# Mutating a minibinder against a GSKIP domain-containing protein

Our target was a GSKIP domain-containing protein from Ditrysia.

Target sequence: MHSSKLNRSSNKYKGDMSAERVLDAQTWPAEAEAAIGDIRRHVRAASVSSRLRSHHRIYINLTTLEDHTYCIEMSAAGFRVVGRKYDDVSLTGHVNYETPYALLNNISQKYKESFGDELMTKLLHLAGAPEGR

Starting minibinder: QSEDEDEMYLYEITLEFGGKRRTVNFTPPKGQLTIPVIQFLNKYPGAKLTVKRLSRLRRRRRRRRR

Folding the sequences together gives this model.
Amino acid sequence: MHSSKLNRSSNKYKGDMSAERVLDAQTWPAEAEAAIGDIRRHVRAASVSSRLRSHHRIYINLTTLEDHTYCIEMSAAGFRVVGRKYDDVSLTGHVNYETPYALLNNISQKYKESFGDELMTKLLHLAGAPEGR
Amino acid sequence: QSEDEDEMYLYEITLEFGGKRRTVNFTPPKGQLTIPVIQFLNKYPGAKLTVKRLSRLRRRRRRRRR
């Protein structure tokens, strides 16, 4: 076993490529689950696909409050609709959003209304309804 | 500074209305707070809302460690 030296002979910039590139590959599952948790009350269903797997992409199957289904690709380029059914990647939508929230704001009117409705309900509960909680 | 849309913040919203002071927490996406606040204040004259941004949602949003 005699590899006298790395062929690239490069004292890599560890600071340049270490955390972020590894984070892309290793933090996406946790970020996908966190995003799903934040939006779960504002969509009918959302879960990480177990069928579509890639080294650098995570797919989220989502049903909006309008009962429309989507498959969303999460990658370093952002969040993009890639299908209109679970596990479907046939759609060539090219718009990447920086957050799943921005994506949902674009494709689901009831998602947008759901956040405002939630806050309004909380405030009305505190102010107008003579409730005990 | 002006690009906070990838982050969510925990807000503490205090309502003073009808002689009572009540507080709720709310964690919206960027830009989802203003419209419902305005709508509520228009509907409840005399209400006072204090909106305080506490901090970023650290459990999930701060996964850039290492």

Every structure and binding effect described here was inferred by computation, not measured.

## F40->M

Each candidate was made from the best design so far, which we'll call the parent. The first carried F40->M in the binder's second helix, and its predicted binding fell short of the starting design's. A flexible chain replaced an aromatic ring, but neither design could be placed reliably on the target, so contacts offered no explanation.

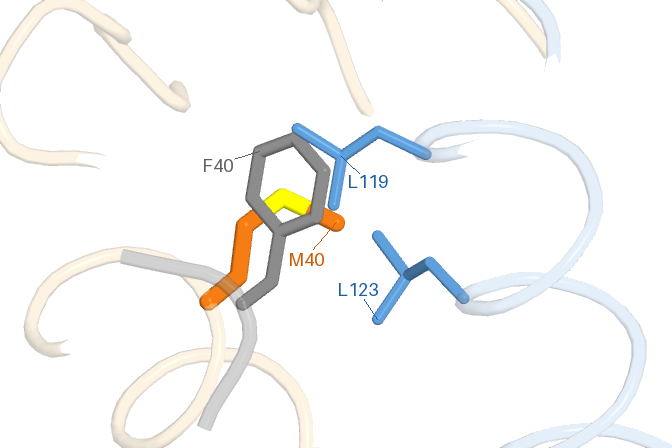
F40->M near target L119 and L123, with the old binder overlaid on the new pose; close-ups show the old side chain in gray, the new in orange and target residues in blue. These views use one predicted model apiece and draw its polar contacts as dashes; a bond that most other predictions lack is treated as absent in the text.

## F26->A

With F26->A in the binder's second strand, the modelled complex appeared less stable than the parent's. Alanine gave up a large hydrophobic surface. With the binding geometry unresolved, we couldn't tell whether that mattered to the fold or the interface.

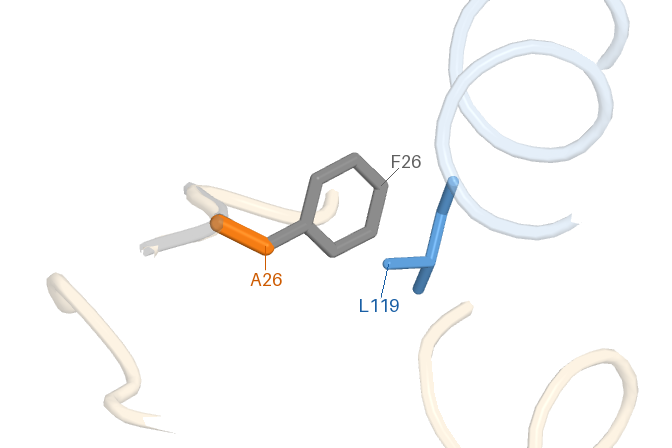
F26->A beside target L119, with the old binder overlaid on the new pose.

## F26->L, F40->E and Y44->K

The candidate combining F26->L, F40->E and the loop mutation Y44->K was expected to bind less tightly than the parent. It lost three aromatic rings, two of them to charged groups. Losing hydrophobic surface may have hurt, but there was no dependable pose to check that against.

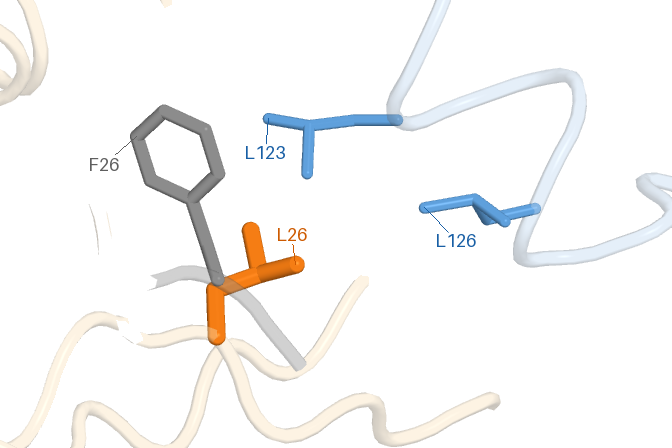
F26->L near target L123 and L126, with the old binder overlaid on the new pose.

## L33->M and F40->N

Next came L33->M and F40->N, both in the second helix, and computed binding underperformed the parent's. Asparagine is polar and a poor helix former, but the placement remained uncertain and we couldn't separate the two effects.

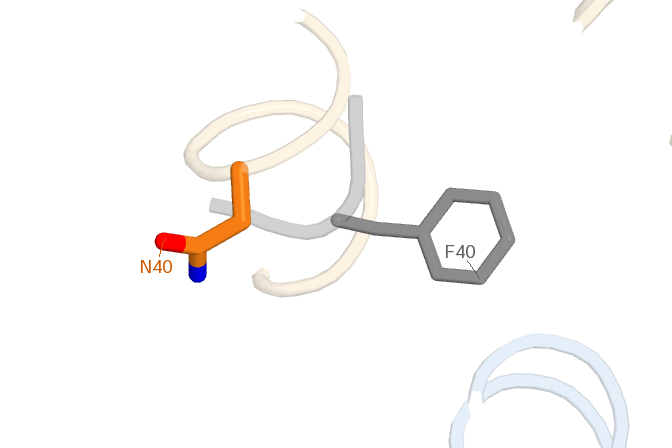
F40->N, with the old binder overlaid on the new pose and no target residue near enough to draw.

## P29->W and Q39->W

Carrying P29->W in a loop and Q39->W in the second helix, the predicted complex looked less stable than the parent's. Tryptophan offers a broad surface for packing, yet adding it at these sites produced no well-defined interface.

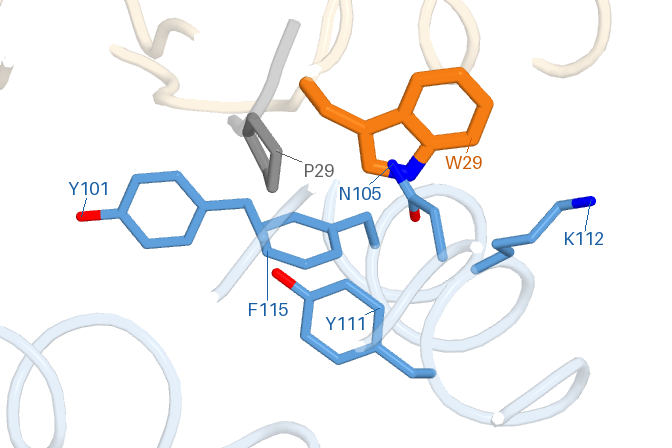
P29->W among target Y101, N105, Y111, K112 and F115.

## L15->V

The L15->V candidate was predicted to bind more weakly than the parent. Valine generally suits strands, such as the binder's first strand here, but has less reach than leucine. Again, we had no trustworthy contacts to interpret.

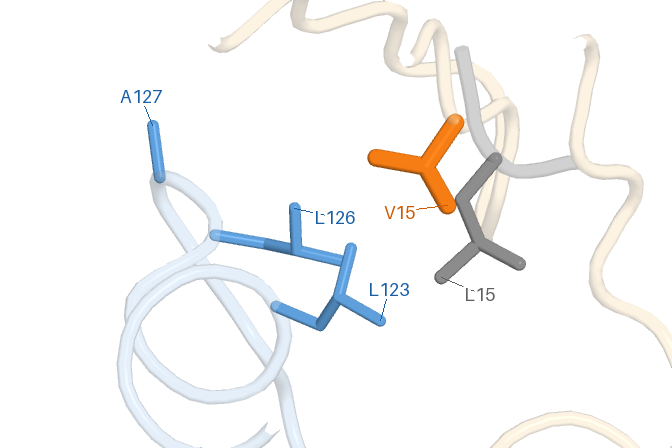
L15->V near target L123, L126 and A127.

## D6->F

With D6->F in the first helix, predicted binding paralleled the parent's. The ring that replaced the acid rested against target A102, but that small hydrophobic contact brought no clear advantage. The starting design was therefore still our parent.

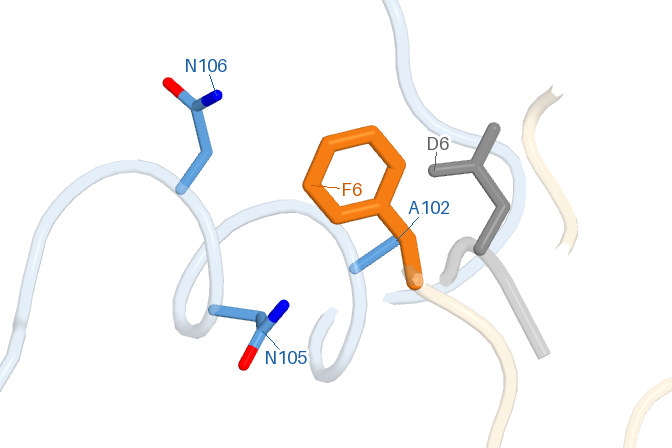
D6->F near target A102, N105 and N106, with the old binder overlaid on the new pose.

## R60->W

With R60->W in the binder's arginine-rich tail, the modelled complex appeared more stable than the parent's, and this candidate became the new parent.

Consider where that tryptophan went. The arginine had no settled place on the target, whereas W60 nestled among target E31, A34, A35, M74, F79, T99, P100 and Y101, and hydrogen-bonded to Y101. This largely hydrophobic pocket plausibly suited an indole, which pairs a wide nonpolar face with a hydrogen-bond donor.

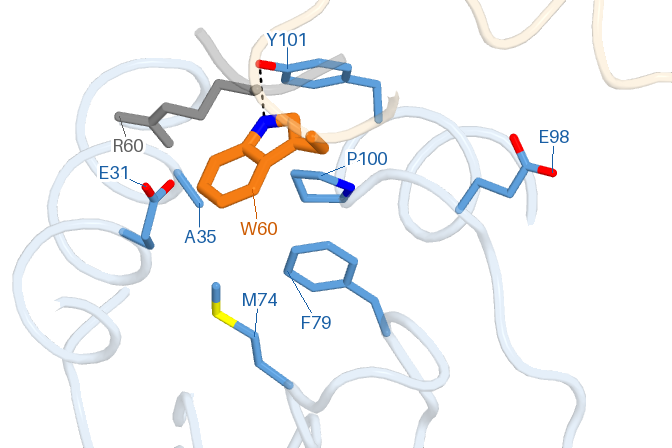
R60->W among target E31, A35, M74, F79, P100 and Y101, with the old binder overlaid on the new pose.

## P28->V

The P28->V candidate, mutated in the second strand, was expected to bind more tightly than the parent, and it was carried forward. Proline had only grazed target F115, while valine sat firmly against it, perhaps helped by a backbone better suited to a strand.

The binder also moved. Its L57 met target D38, and its R58 formed a salt bridge with the same acid. Meanwhile, binder I13, F26 and R59 lost touch with target L119, F115 and A34, respectively, so the benefit may not have been purely local.

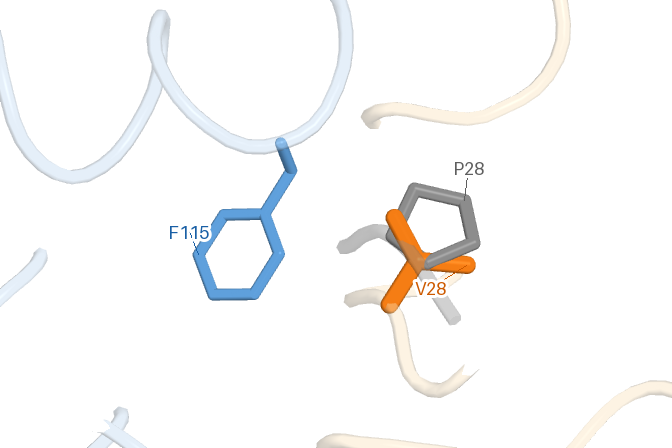
P28->V beside target F115.

## M8->L, L15->M and P36->T

With M8->L, L15->M and P36->T together, computed binding outperformed the parent's, and all three were kept.

In a binder loop, L8 retained methionine's contacts with target Y101 and F115. In the first strand, the longer M15 reached target L123 while holding on to L126 and A127. In the second helix, proline had lain against target G116 and L119, whereas T36 lay against L119 and M120. The pose adjusted, bringing binder V24 against target K122. A closer fit along this hydrophobic target helix was a reasonable explanation, though no single mutation could take the credit.

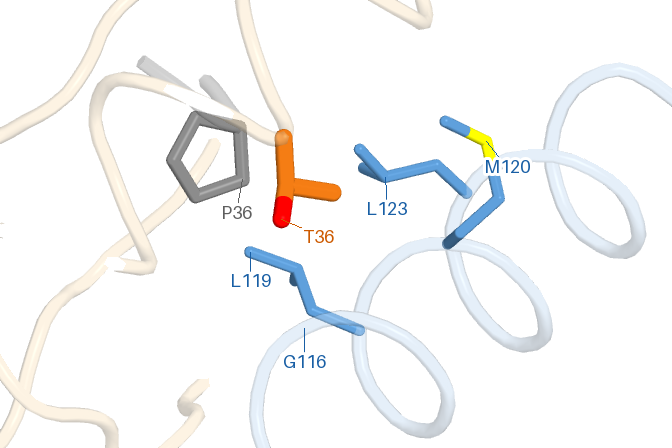
P36->T near target G116, L119, M120 and L123.

## F17->Y

Carrying F17->Y in the first strand, the predicted complex appeared about as stable as the parent's. Either ring leaned on target A127, so the extra hydroxyl seemed to add little. Phenylalanine stayed.

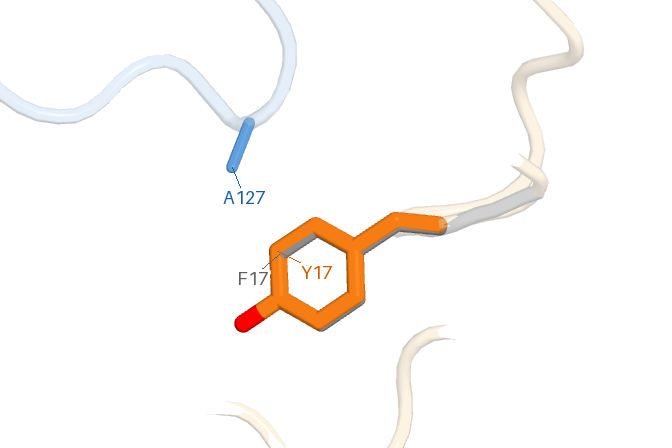
F17->Y beside target A127, with the old binder overlaid on the new pose.

## R66->K

The R66->K candidate was expected to bind about as well as the parent, and was set aside. Although the pose changed, the binder's last residue remained positive and had no lasting contact with the target in either form.

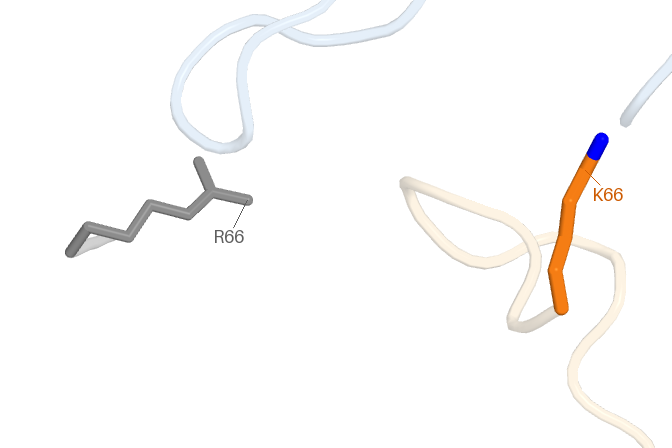
R66->K, with the old binder overlaid on the new pose and no target residue within drawing range.

## Q39->E

With Q39->E in the second helix, modelled binding roughly matched the parent's, so glutamine remained. The binder shifted, but amide and acid alike only brushed target M120. This position was probably too peripheral for the new charge to matter.

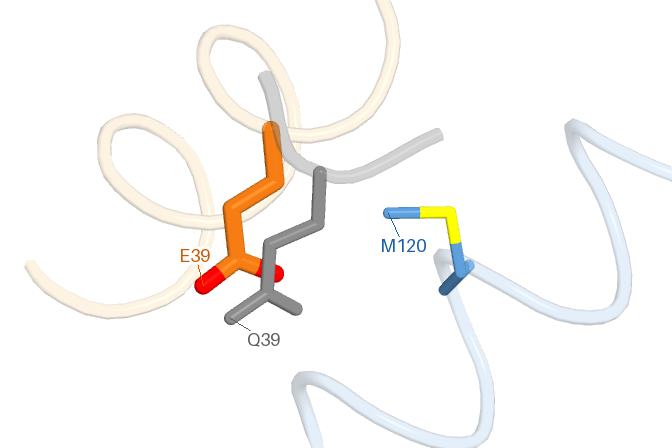
Q39->E beside target M120.

## V24->I and V28->T

With V24->I and V28->T in the second strand, the computed complex appeared more stable than the parent's, and both mutations were carried forward.

Notice that their partners stayed the same: target K122 and L126 for binder position 24, and target F115 for position 28. Isoleucine added a carbon, while threonine kept valine's branched shape but introduced a hydroxyl. The binder resettled, and its I13 regained target L119. That subtle repacking may explain the gain, but we couldn't assign it to either mutation.

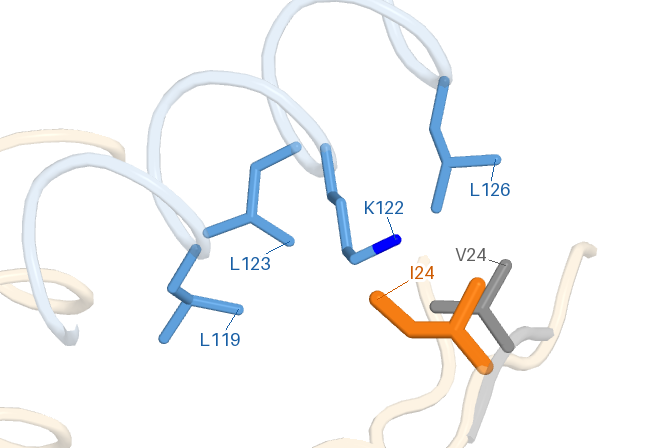
V24->I among target L119, K122, L123 and L126.

## R58->Q and R59->A

The candidate with R58->Q and R59->A in the tail was predicted to bind less tightly than the parent, and was dropped. Binder R58 had rested on target A34 and paired with target D38; the neutral Q58 lay against target Y101 instead. Position 59 had no persistent partner before or after. The lost salt bridge was the likeliest cause, although the mutations weren't tested separately.

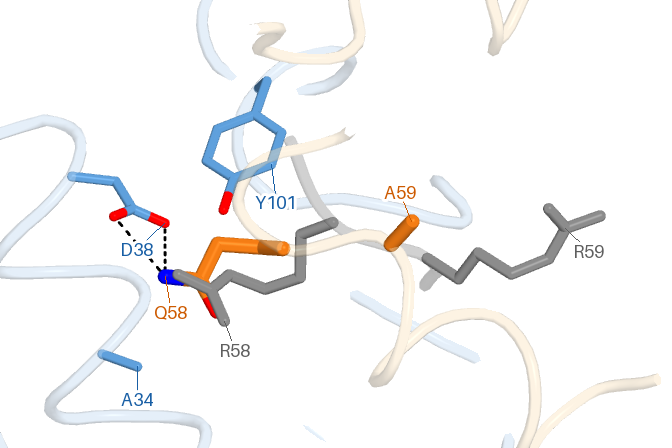
R58->Q and R59->A with target A34, D38 and Y101.

## R53->V and R66->Q

With R53->V in the third strand and R66->Q at the tail's tip, predicted binding trailed the parent's, so neither was kept. Neither position engaged the target consistently, before or after. Yet binder R58 lost both its contact with target A34 and its salt bridge to D38, suggesting an indirect effect on how the tail lay.

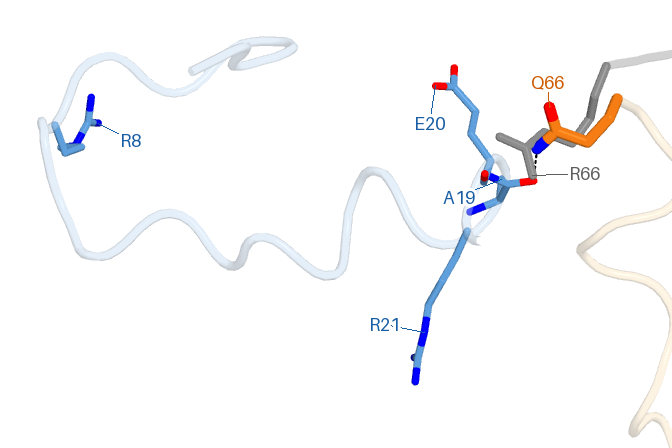
R66->Q near target R8, A19, E20 and R21.

## W60->M

Carrying W60->M in the tail, the modelled complex appeared less stable than the parent's, and tryptophan stayed. Methionine still touched target M74 and F79, but gave up E31, A35, T99, P100 and Y101, including the hydrogen bond. As the binder moved, its R59 took over from R58 at target A34 and D38. Hydrophobicity alone apparently wasn't enough for this pocket.

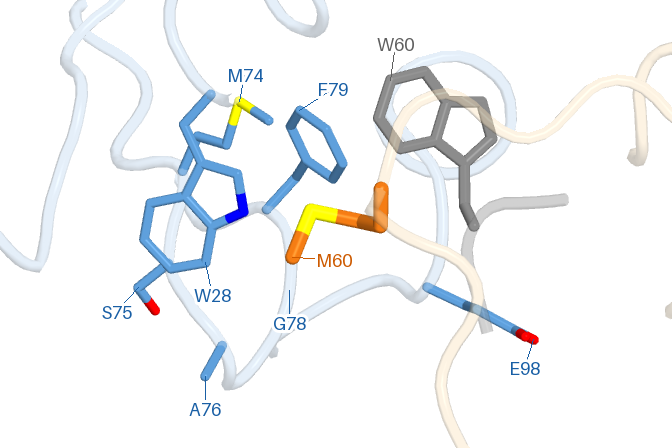
W60->M near target W28, M74, A76, F79 and E98.

## D6->L and R64->K

The candidate with D6->L in the first helix and R64->K in the tail was expected to bind about as well as the parent, which it didn't replace. Leucine kept aspartate's contacts with target A102 and N105, but lost the hydrogen bond to N105. In the altered pose, K64 just skimmed target E20, where arginine had lacked any regular partner. Extra nonpolar surface may have offset the missing bond.

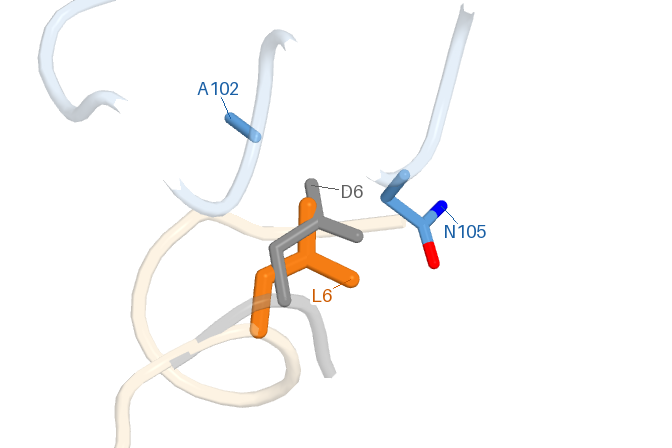
D6->L beside target A102 and N105.

## L8->Y and I24->V

With L8->Y in a loop and I24->V in the second strand, predicted binding fell far below the parent's, and the candidate was dropped.

Binder L8 had touched target Y101 and F115. Tyrosine kept Y101, lost F115 and hydrogen-bonded to the backbone of target D38. Binder V24 kept target L126 but lost K122. Elsewhere, binder L57 and W60 parted from target D38 and T99, respectively. Since earlier parents had accommodated V24, the bulky tyrosine disturbing the nearby tail was a plausible cause, though it was never tested alone.

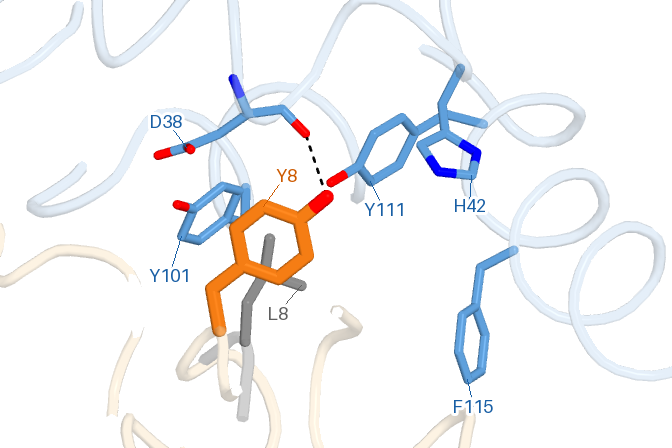
L8->Y among target D38, H42, Y101, Y111 and F115.

## The final design and what this target wanted

The best design overall was the candidate that introduced V24->I and V28->T. Relative to the start, it carried M8->L, L15->M, V24->I, P28->T (by way of valine), P36->T and R60->W. Its predicted binding was far better, and its interface was modelled with confidence.

Final sequence: QSEDEDELYLYEITMEFGGKRRTINFTTPKGQLTITVIQFLNKYPGAKLTVKRLSRLRRWRRRRRR

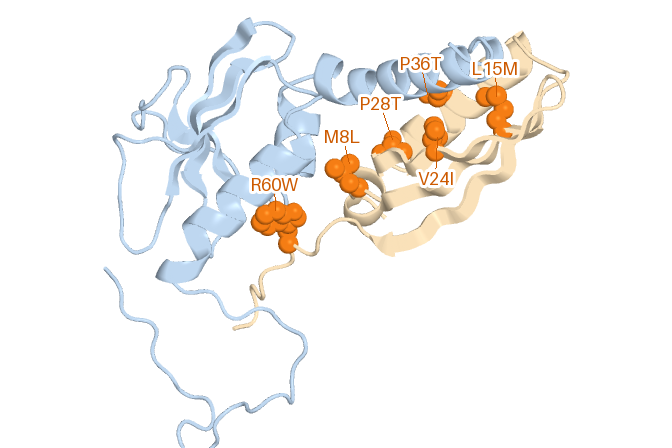
The whole final complex, with the target in pale blue, the binder in pale orange and side chains that differ from the start as orange spheres.

So what did the predictions favor? First, they favored tryptophan at binder position 60, filling the pocket around target M74, F79, P100 and Y101 and hydrogen-bonding to Y101. Beside it, they appeared to favor an arginine at 58 paired with target D38.

Second, they favored broad, mostly hydrophobic coverage of the target helix from F115 to A127. Binder L8 spanned target Y101 and F115, and a small branched residue at 28, valine or threonine, also met F115. Binder I13, M15, I24, F26, T36 and F40 covered the stretch around target L119 and L123, while binder F17 and Y44 reached target A127. Beyond that helix, binder K20 formed a salt bridge with target E131. Support for L8, M15, I24, T28 and T36 came only from combined mutations.

The substitutions tried at binder positions 6, 17 and 64 made little predicted difference, as did Q39->E and R66->K. The predictions disfavored methionine or arginine at 60 and the paired replacement of arginines with neutral residues near the binder's end, even where those arginines made no stable contact themselves. Before the pose was defined, they also disfavored L15->V and every candidate that replaced F26 or F40. Most strongly, they disfavored tyrosine at 8 combined with valine at 24, where a new hydrogen bond came at the expense of established packing.